A binder for this site had to cover aromatic and aliphatic side chains while also accommodating the charged groups and exposed backbone around them. Burying a nonpolar surface is generally favorable, but burying a polar group without giving it a partner is costly. The target was the thiosulfate sulfurtransferase GlpE from Alteromonadaceae, and the starting design was an 88-residue minibinder that met it through its third and fourth helices and the loop between them.

Target sequence: MTQFQHIDVEQTKKMVETQTAVVVDIRDEASFCAGHIPGSLHFHNRSMQDFLQEYDEDMPLIVTCYHGISSQPAAQYFTEQGYTTVYSMDGGFTHWQTMYPEMVAQGE

Starting binder: MLEEFKEKFNKLLEEMYKIEDIEEAKRKFKEKFREIKKEFEEDFKKEGLDMSRVTGQLFMMQVMEGKVKNDELFDSLVEGFFEVMKEQ

Predicted complex (target, then binder):
């Protein structure tokens, strides 16, 4: 059985800058709009079936929440849906914002 | 058995969102979830099911179906779940 992997904010930054993975932010809409990693896909209250039709299963995903806690069961869920490379970002957006405050987008 | 576990867990999660104080909600969630864990853990072992994995899936289905928000309370409840599952 395929399982998700852990990734830290430093490695996430590298993968975002090289476009080798896409960040999936699972926080509620207010939190996402207040600040998120640039280029993040917002996945909250969305159909997984629609997501699967839109985004290829071979696309590497980095799942992000507030603190890196709820992103773990979320990453496992994406893996079980067929995504072959899925990470949960340790420390979540809170740690990202602390480390890279100038790399934060706002809005939808 | 699995349907009964899911029903009790989902009801517990719903009740926690009625509590305004996040720390009180986490404390009460852990107390009640320990009772649920004790009630079902032998059945899970007997059927070869992983309670941690099933429960994680239930958390995520509630968010994805729009029944709860993935907010600070949600993270605290998931953390409480992890803490209970680490107890002996």
């Amino acid at each position: 059985m395929t399982q998700f992997q852990h990734i830290d904010v430093e490695q996430t930054k590298k993968m975002v800058e090289t476009q080798t993975a896409v960040v999936v932010d699972i926080r509620d809409e207010a939190s996402f709009c207040a600040g998120h990693i640039p280029g993040s896909l917002h996945f909250h209250n969305r159909s997984m079936q629609d997501f699967l039709q839109e985004y290829d299963e071979d696309m590497p995903l980095i799942v992000t929440c507030y603190h890196g806690i709820s992103s773990q069961p979320a990453a496992q869920y994406f893996t079980e849906q067929g995504y072959t490379t899925v990470y949960s970002m340790d420390g979540g957006f809170t740690h990202w914002q602390t480390m890279y405050p100038e790399m934060v987008a706002q809005g939808e | 058995m699995l349907e009964e576990f899911k029903e009790k867990f989902n009801k517990l999660l719903e009740e926690m969102y009625k509590i305004e104080d996040i720390e009180e909600a986490k404390r009460k969630f852990k107390e009640k979830f320990r009772e649920i864990k004790k009630e079902f853990e032998e059945d899970f072992k007997k059927e070869g099911l992983d309670m941690s994995r099933v429960t994680g899936q239930l958390f995520m289905m509630q968010v994805m179906e729009g029944k709860v928000k993935n907010d600070e309370l949600f993270d605290s409840l998931v953390e409480g779940f992890f803490e209970v599952m680490k107890e002996q």

All structures and effects described here came from computer models, and none was tested by experiment. Each mutant was built on the running best and compared with it, and mutations always refer to the binder.

## Mutant 1: F74Y

Phe74, in the binder's fourth helix, rested against target Ser70. Changing it to tyrosine was predicted to be neutral. The ring kept the same contact and the added hydroxyl found no target partner, so the starting design remained the running best.

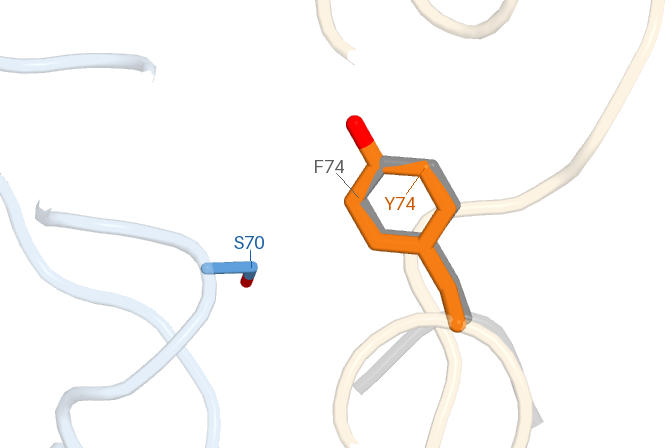
F74Y beside target Ser70, with the old side chain in gray, the new one in orange and the target in blue. In every panel, a dashed line is a polar contact in that particular model; some don't hold up in repeat predictions, and the text doesn't count them.

## Mutant 2: Q57R, V63L, F81W

Gln57 in the third helix and Phe81 in the fourth had no steady target contacts, while Val63 only grazed target His44 and Asn45. Together, the mutations were predicted to be strongly beneficial, and all were carried forward.

Arg57 lay along target Tyr77 and formed a salt bridge with Glu80. Leu63 reached the target's Ile26, Phe43 and His44 and made a backbone hydrogen bond with Asn45, while Trp81 covered target Pro73. Larger side chains had apparently put underused positions to work, though their shares of the gain could not be separated.

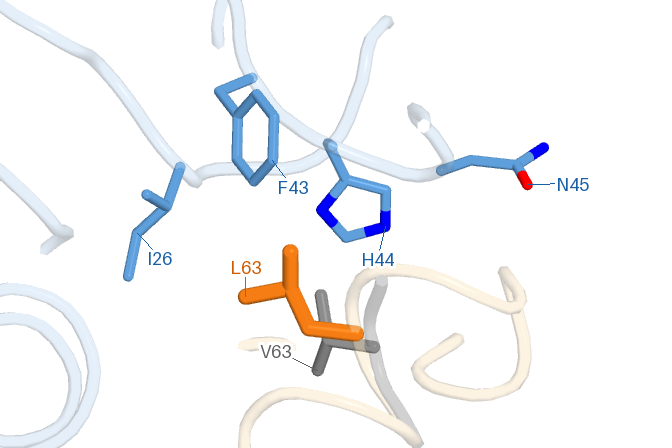
V63L with target Ile26, Phe43, His44 and Asn45.

## Mutant 3: M60F, K69R

Met60, in the third helix, sat against target Phe43, Ala74 and Tyr77, and the loop residue Lys69 brushed target Asp28. The prediction for this pair was strongly deleterious. Phe60 kept the same neighbors and Arg69 found no steady partner, but binder residues 63 and 64 lost their backbone hydrogen bonds to target Asn45 and Arg46. A rigid ring may have fitted less easily than flexible methionine, displacing the end of the helix.

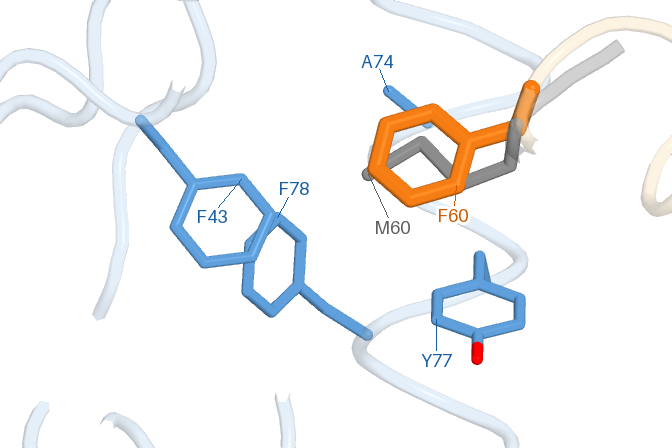
M60F among target Phe43, Ala74, Tyr77 and Phe78.

## Mutant 4: L63M, E79S, F82Y

Leu63 touched target Ile26, Phe43 and His44 and bonded to the Asn45 backbone. In the fourth helix, Glu79 skimmed target Ile69, and Phe82 contacted Ile69 and Gln72. This combination was predicted to be strongly deleterious. Met63 retained only a faint contact with target Ile26, and Tyr82 traded target Ile69 for Pro73, although Ser79 now touched Ile69. The loss of packing and backbone bonding at position 63 was a plausible cause.

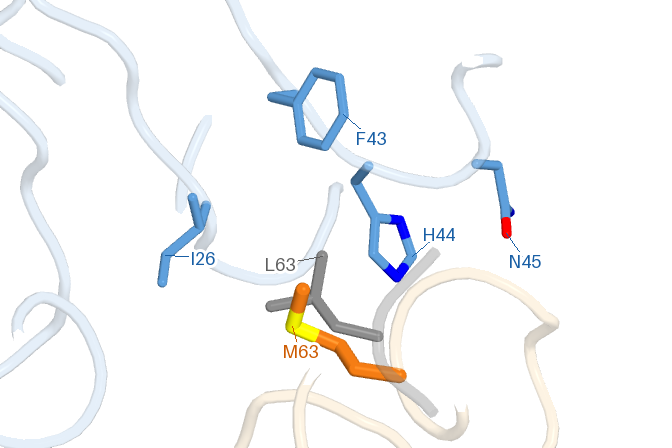
L63M with target Ile26, Phe43, His44 and Asn45.

## Mutant 5: M64E

Met64, in the third helix, lay against target Phe43 and Tyr77 and shared a backbone hydrogen bond with Arg46. Glutamate here was predicted to be beneficial, and the mutant became the running best.

Glu64 still touched both target rings, added contact with Met48, and hydrogen-bonded to the Met48 backbone and to Tyr77. Its methylene groups probably preserved the packing while its carboxylate satisfied donors that methionine had served poorly.

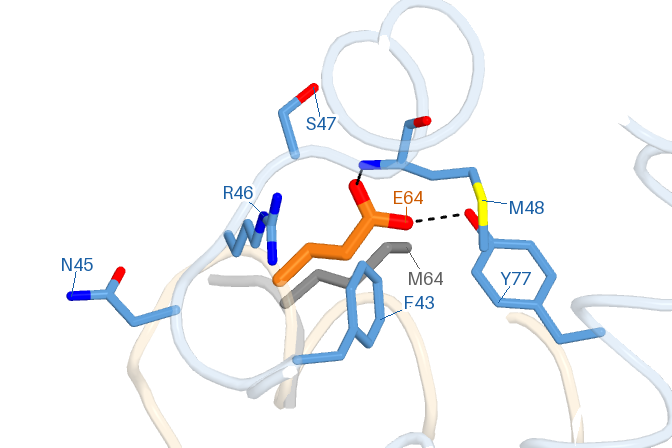
M64E with target Phe43, Arg46, Met48 and Tyr77.

## Mutant 6: M60G, V68A, D71H

Met60 covered target Pro73, Ala74 and Tyr77, and Val68 in the loop held target His44 through packing and a backbone hydrogen bond. Asp71, in the fourth helix, touched the target's Arg27, Asp28 and Tyr66 and hydrogen-bonded to Ser31 and the Asp28 backbone, despite sitting near that residue's like charge.

The three changes were predicted to be deleterious. Gly60 hardly reached target Tyr77, Ala68 kept only the backbone bond, and His71 touched only target Tyr66. Any relief of charge repulsion was seemingly outweighed by lost packing and hydrogen bonds.

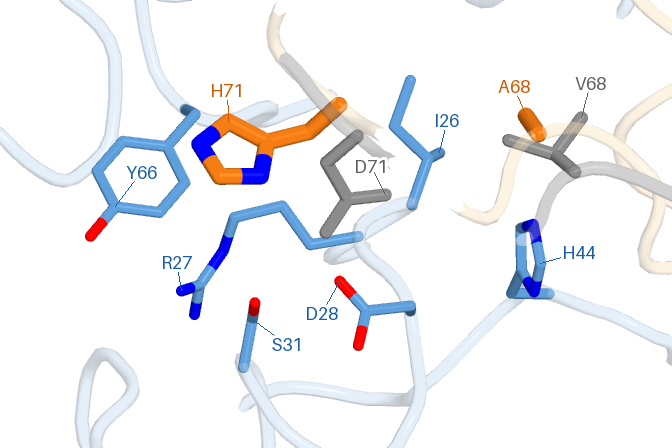
D71H and V68A with target Arg27, Asp28, Ser31, His44 and Tyr66.

## Mutant 7: E20K

Glu20 lay in a binder loop without steady target contact. Reversing its charge was predicted to be strongly deleterious. Lys20 made no steady contact either, yet binder Leu63 lost its hold on target Ile26 and Asn45 as binder Asn70 moved against Ile26. The contacts did not explain how this distant change acted.

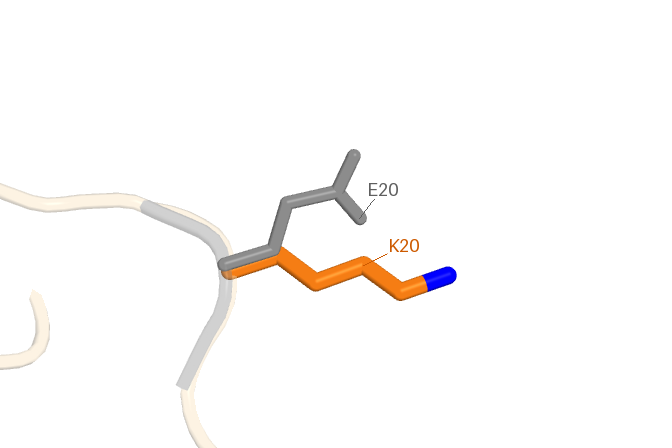
E20K, with no target residue close enough to be drawn.

## Mutant 8: R53I, E64Y

Arg53, in the third helix, formed a salt bridge with target Glu80. Glu64 touched target Phe43, Met48 and Tyr77 and hydrogen-bonded to the latter two. A strongly deleterious effect was predicted for replacing both. The binder could not be placed reliably, so no new contacts could be read. Exchanging a well-paired carboxylate for a bulky ring was one possible cause, but R53I could also have contributed.

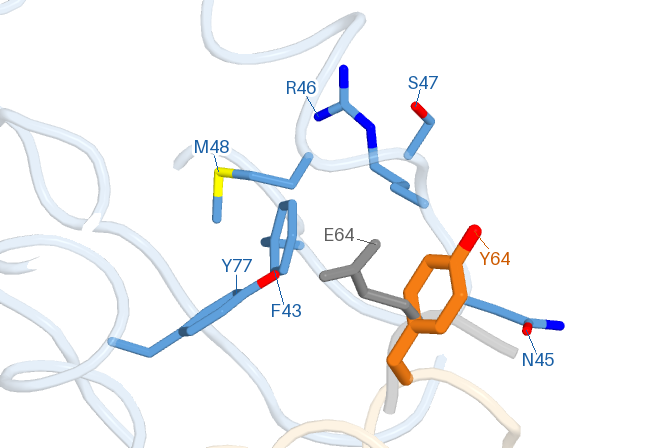
E64Y with target Phe43, Met48 and Tyr77.

## Mutant 9: E72H

Glu72, in the fourth helix, touched target Tyr66 and His67 and hydrogen-bonded to the latter. Histidine in its place was predicted to be deleterious. His72 kept only target Tyr66, and binder Leu63 lost contact with target Ile26 and Asn45. Glutamate may have suited the neighboring histidine better, although the shift around position 63 could have mattered as much.

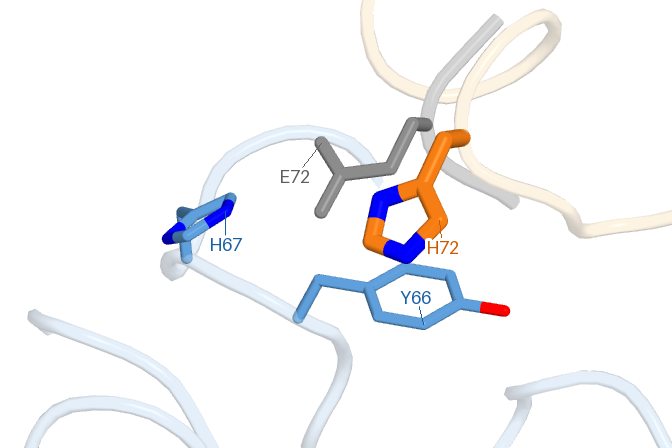
E72H beside target Tyr66 and His67.

## Mutant 10: M60W, E64H, F82Y

Met60 contacted target Pro73, Ala74 and Tyr77, Glu64 hydrogen-bonded to target Met48 and Tyr77, and Phe82 lay across target Ile69, Gln72 and Pro73. The mutant was predicted to be strongly deleterious.

The binder shifted on the target. Trp60 reached target Ile26 and Phe43, but His64 made neither of glutamate's hydrogen bonds and Tyr82 kept only target Gln72. Backbone-mediated bonds to target His44 and Asn45 also disappeared, suggesting that the new rings could not fit the earlier arrangement.

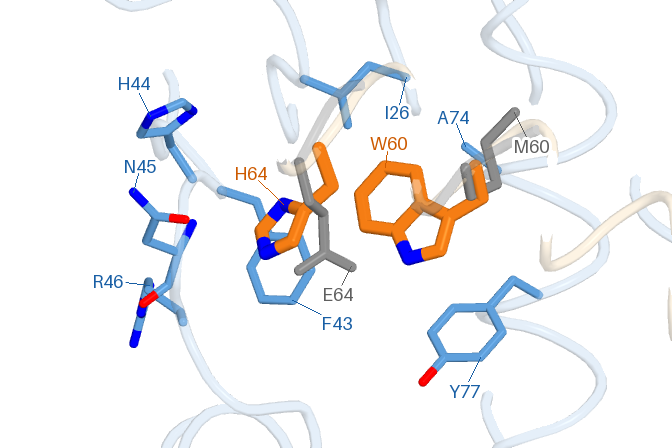
E64H and M60W with target Ile26, Phe43, Asn45, Ala74 and Tyr77, the old binder laid onto the new pose.

## Mutant 11: R53L, L63V

Arg53 paired with target Glu80, while Leu63 touched target Ile26 and bonded to the Asn45 backbone. These mutations were predicted to be beneficial, and both entered the running best.

Leu53 settled against target Gln76. Val63, the starting residue, now contacted target Phe43 and His44 and kept the backbone bond, while binder Met60 regained target Phe43. Better nonpolar packing may have compensated for the lost salt bridge, especially as binder Arg57 still paired with Glu80. Binder Glu72 lost its hydrogen bond to target His67, so that bond appeared dispensable.

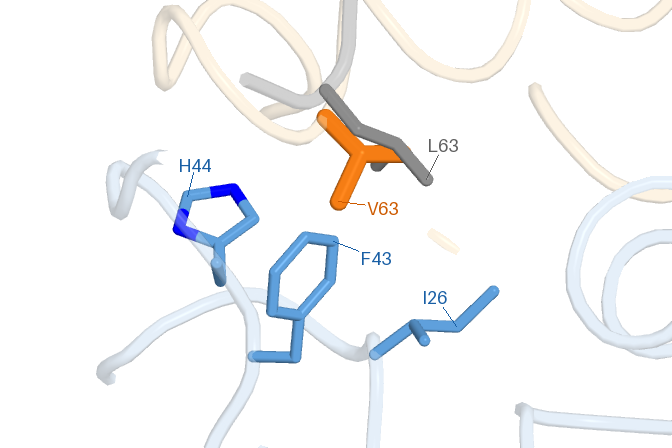
L63V with target Ile26, Phe43 and His44.

## Mutant 12: R57I, D75N, E79D

Arg57 engaged target Tyr77 and Glu80. Asp75, in the fourth helix, touched target Ile69 and hydrogen-bonded to the His67 backbone and to both backbone and side chain of Ser70. Glu79 only grazed target Ile69.

The set was predicted to be strongly deleterious. Ile57 kept target Tyr77 but lost the salt bridge, Asn75 exchanged the bond to target His67 for one to the Ile69 backbone, and Asp79 touched Ile69. Besides the missing ion pair, a neutral amide may have matched this stretch of backbone less well than a carboxylate.

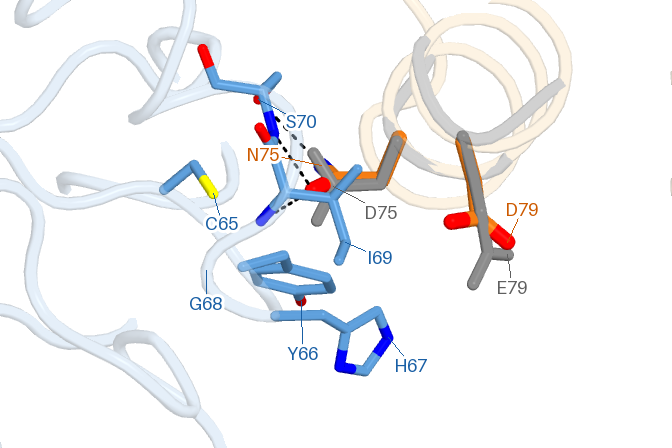
D75N and E79D beside the target segment from Cys65 to Ser70.

## Mutant 13: E20K, L53R

Glu20 had no steady target partner, and Leu53 rested against target Gln76. Changing both gave a strongly deleterious prediction. Lys20 stayed out of contact, and Arg53 regained its salt bridge with target Glu80, but binder Met60 and Val63 both left target Phe43, and the Asn45 backbone bond was lost. The restored ion pair was apparently not enough to offset these losses.

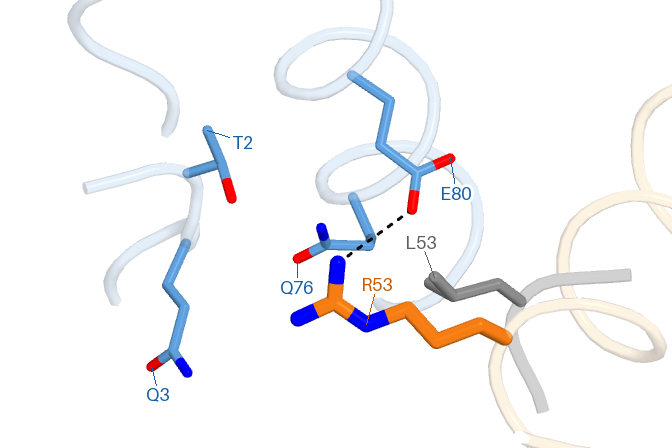
L53R with target Thr2, Gln3, Gln76 and Glu80.

## Mutant 14: E20K

Glu20, still away from the interface, was now mutated alone. Lysine was predicted to be deleterious, though less so than in mutant 13. The same contacts with target Phe43 and Asn45 vanished, again without an evident reason. Since the two mutants differed only at position 53, the comparison favored leucine over arginine there, at least alongside Lys20.

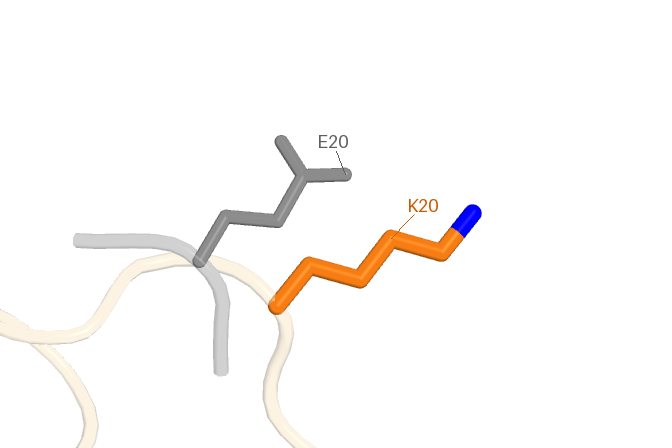
E20K, with no target residue within drawing range.

## Mutant 15: R57E, V63F, E64V

Arg57 paired with target Glu80, Val63 met target Phe43, His44 and Asn45, and Glu64 hydrogen-bonded to target Arg46, Met48 and Tyr77. This trio was predicted to be strongly deleterious. Glu57 kept target Tyr77 but no salt bridge, Phe63 turned toward target Ile26 and Ser70, and Val64 touched only target Phe43. Much of the third helix's polar bonding had gone, and the new acid may also have been repelled by Glu80.

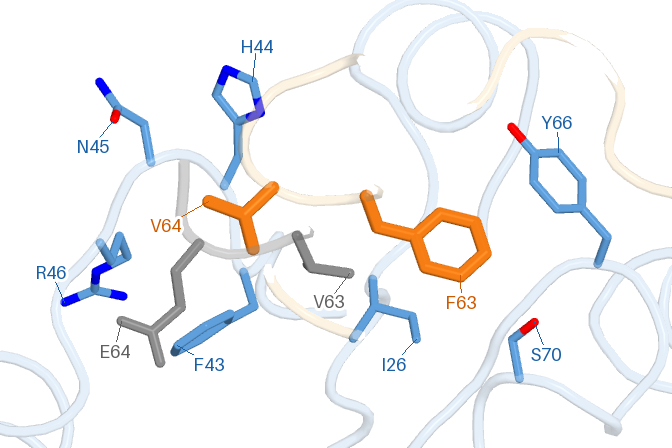
E64V and V63F with target Ile26, Phe43, His44, Asn45, Arg46 and Ser70.

## Mutant 16: R57L

Arg57 lay along target Tyr77 with its charged tip at Glu80. On its own, the change to leucine was predicted to be deleterious. Leu57 still touched Tyr77, but the salt bridge disappeared, and binder Leu53 and Met60 lost target Gln76 and Phe43, respectively. Isoleucine and glutamate had also kept the tyrosine contact, so arginine's advantage probably lay in its charge.

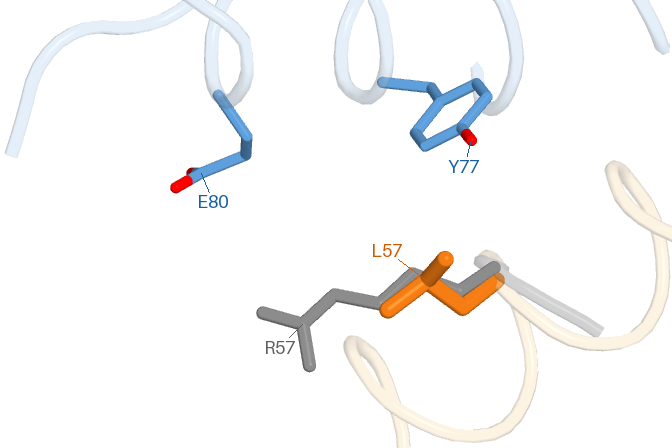
R57L beside target Tyr77 and Glu80.

## Mutant 17: K69E, E72L, E79K

Lys69 brushed target Asp28, Glu72 touched target Tyr66, and Glu79 skimmed target Ile69. The predicted effect of these mutations was strongly deleterious. Glu69 gained a hydrogen bond to target His44, while Leu72 and Lys79 kept their predecessors' contacts. However, binder Met60 and Val63 came away from target Phe43. The new bond may have come at the expense of that packing, but no single mutation could be blamed.

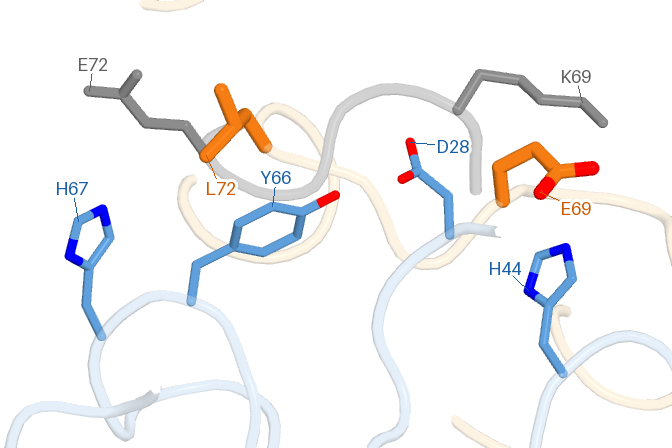
E72L and K69E with target Asp28, His44, Tyr66 and His67.

## The final design and what the target favored

Mutant 11 was the best overall, carrying R53L, Q57R, M64E and F81W, with position 63 back at valine. It was predicted to be a large improvement on the start, and its interface was modelled with confidence.

Final binder: MLEEFKEKFNKLLEEMYKIEDIEEAKRKFKEKFREIKKEFEEDFKKEGLDMSLVTGRLFMMQVEEGKVKNDELFDSLVEGWFEVMKEQ

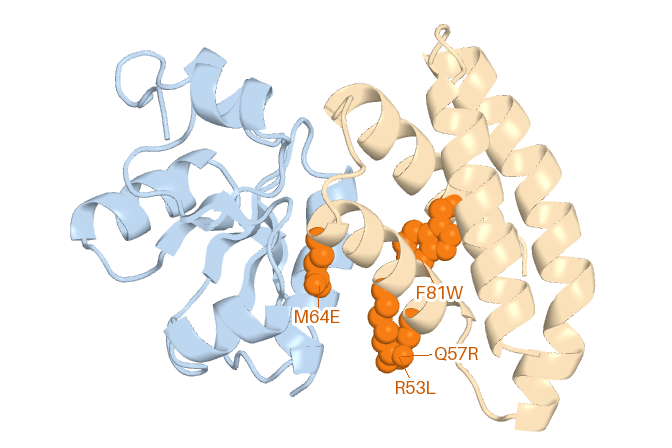
The final complex, with the target in pale blue, the binder in pale orange and side chains that differ from the start as orange spheres.

On the binder's third helix, the predictions favored side chains that combined packing with a polar partner: Arg57 along target Tyr77 to Glu80, and Glu64 across target Phe43 to Tyr77 and the Met48 backbone. Single mutations supported both choices. Nearby, the favored designs had flexible Met60 over the target's nonpolar patch, Leu53 against target Gln76, and valine or leucine at 63, with a backbone bond to target Asn45.

In the loop and fourth helix, they kept Val68 bonded to target His44 and the carboxylates of Asp71 and Asp75 at the target's Asp28–Ser31 and His67–Ser70 segments. Binder Val78, Trp81 and Phe82 supplied nonpolar cover around target Ile69 and Pro73. These preferences were less certain, since the positions were changed only in combination or, for Val78, not at all. Binder position 74 accepted either phenylalanine or tyrosine.

The predictions argued against removing the positive charge at binder position 57, placing histidine at 72, or introducing lysine at the distant position 20. Aromatic rings at 60, 63 or 64 and tyrosine at 82 were also disfavored, though each appeared only alongside other mutations.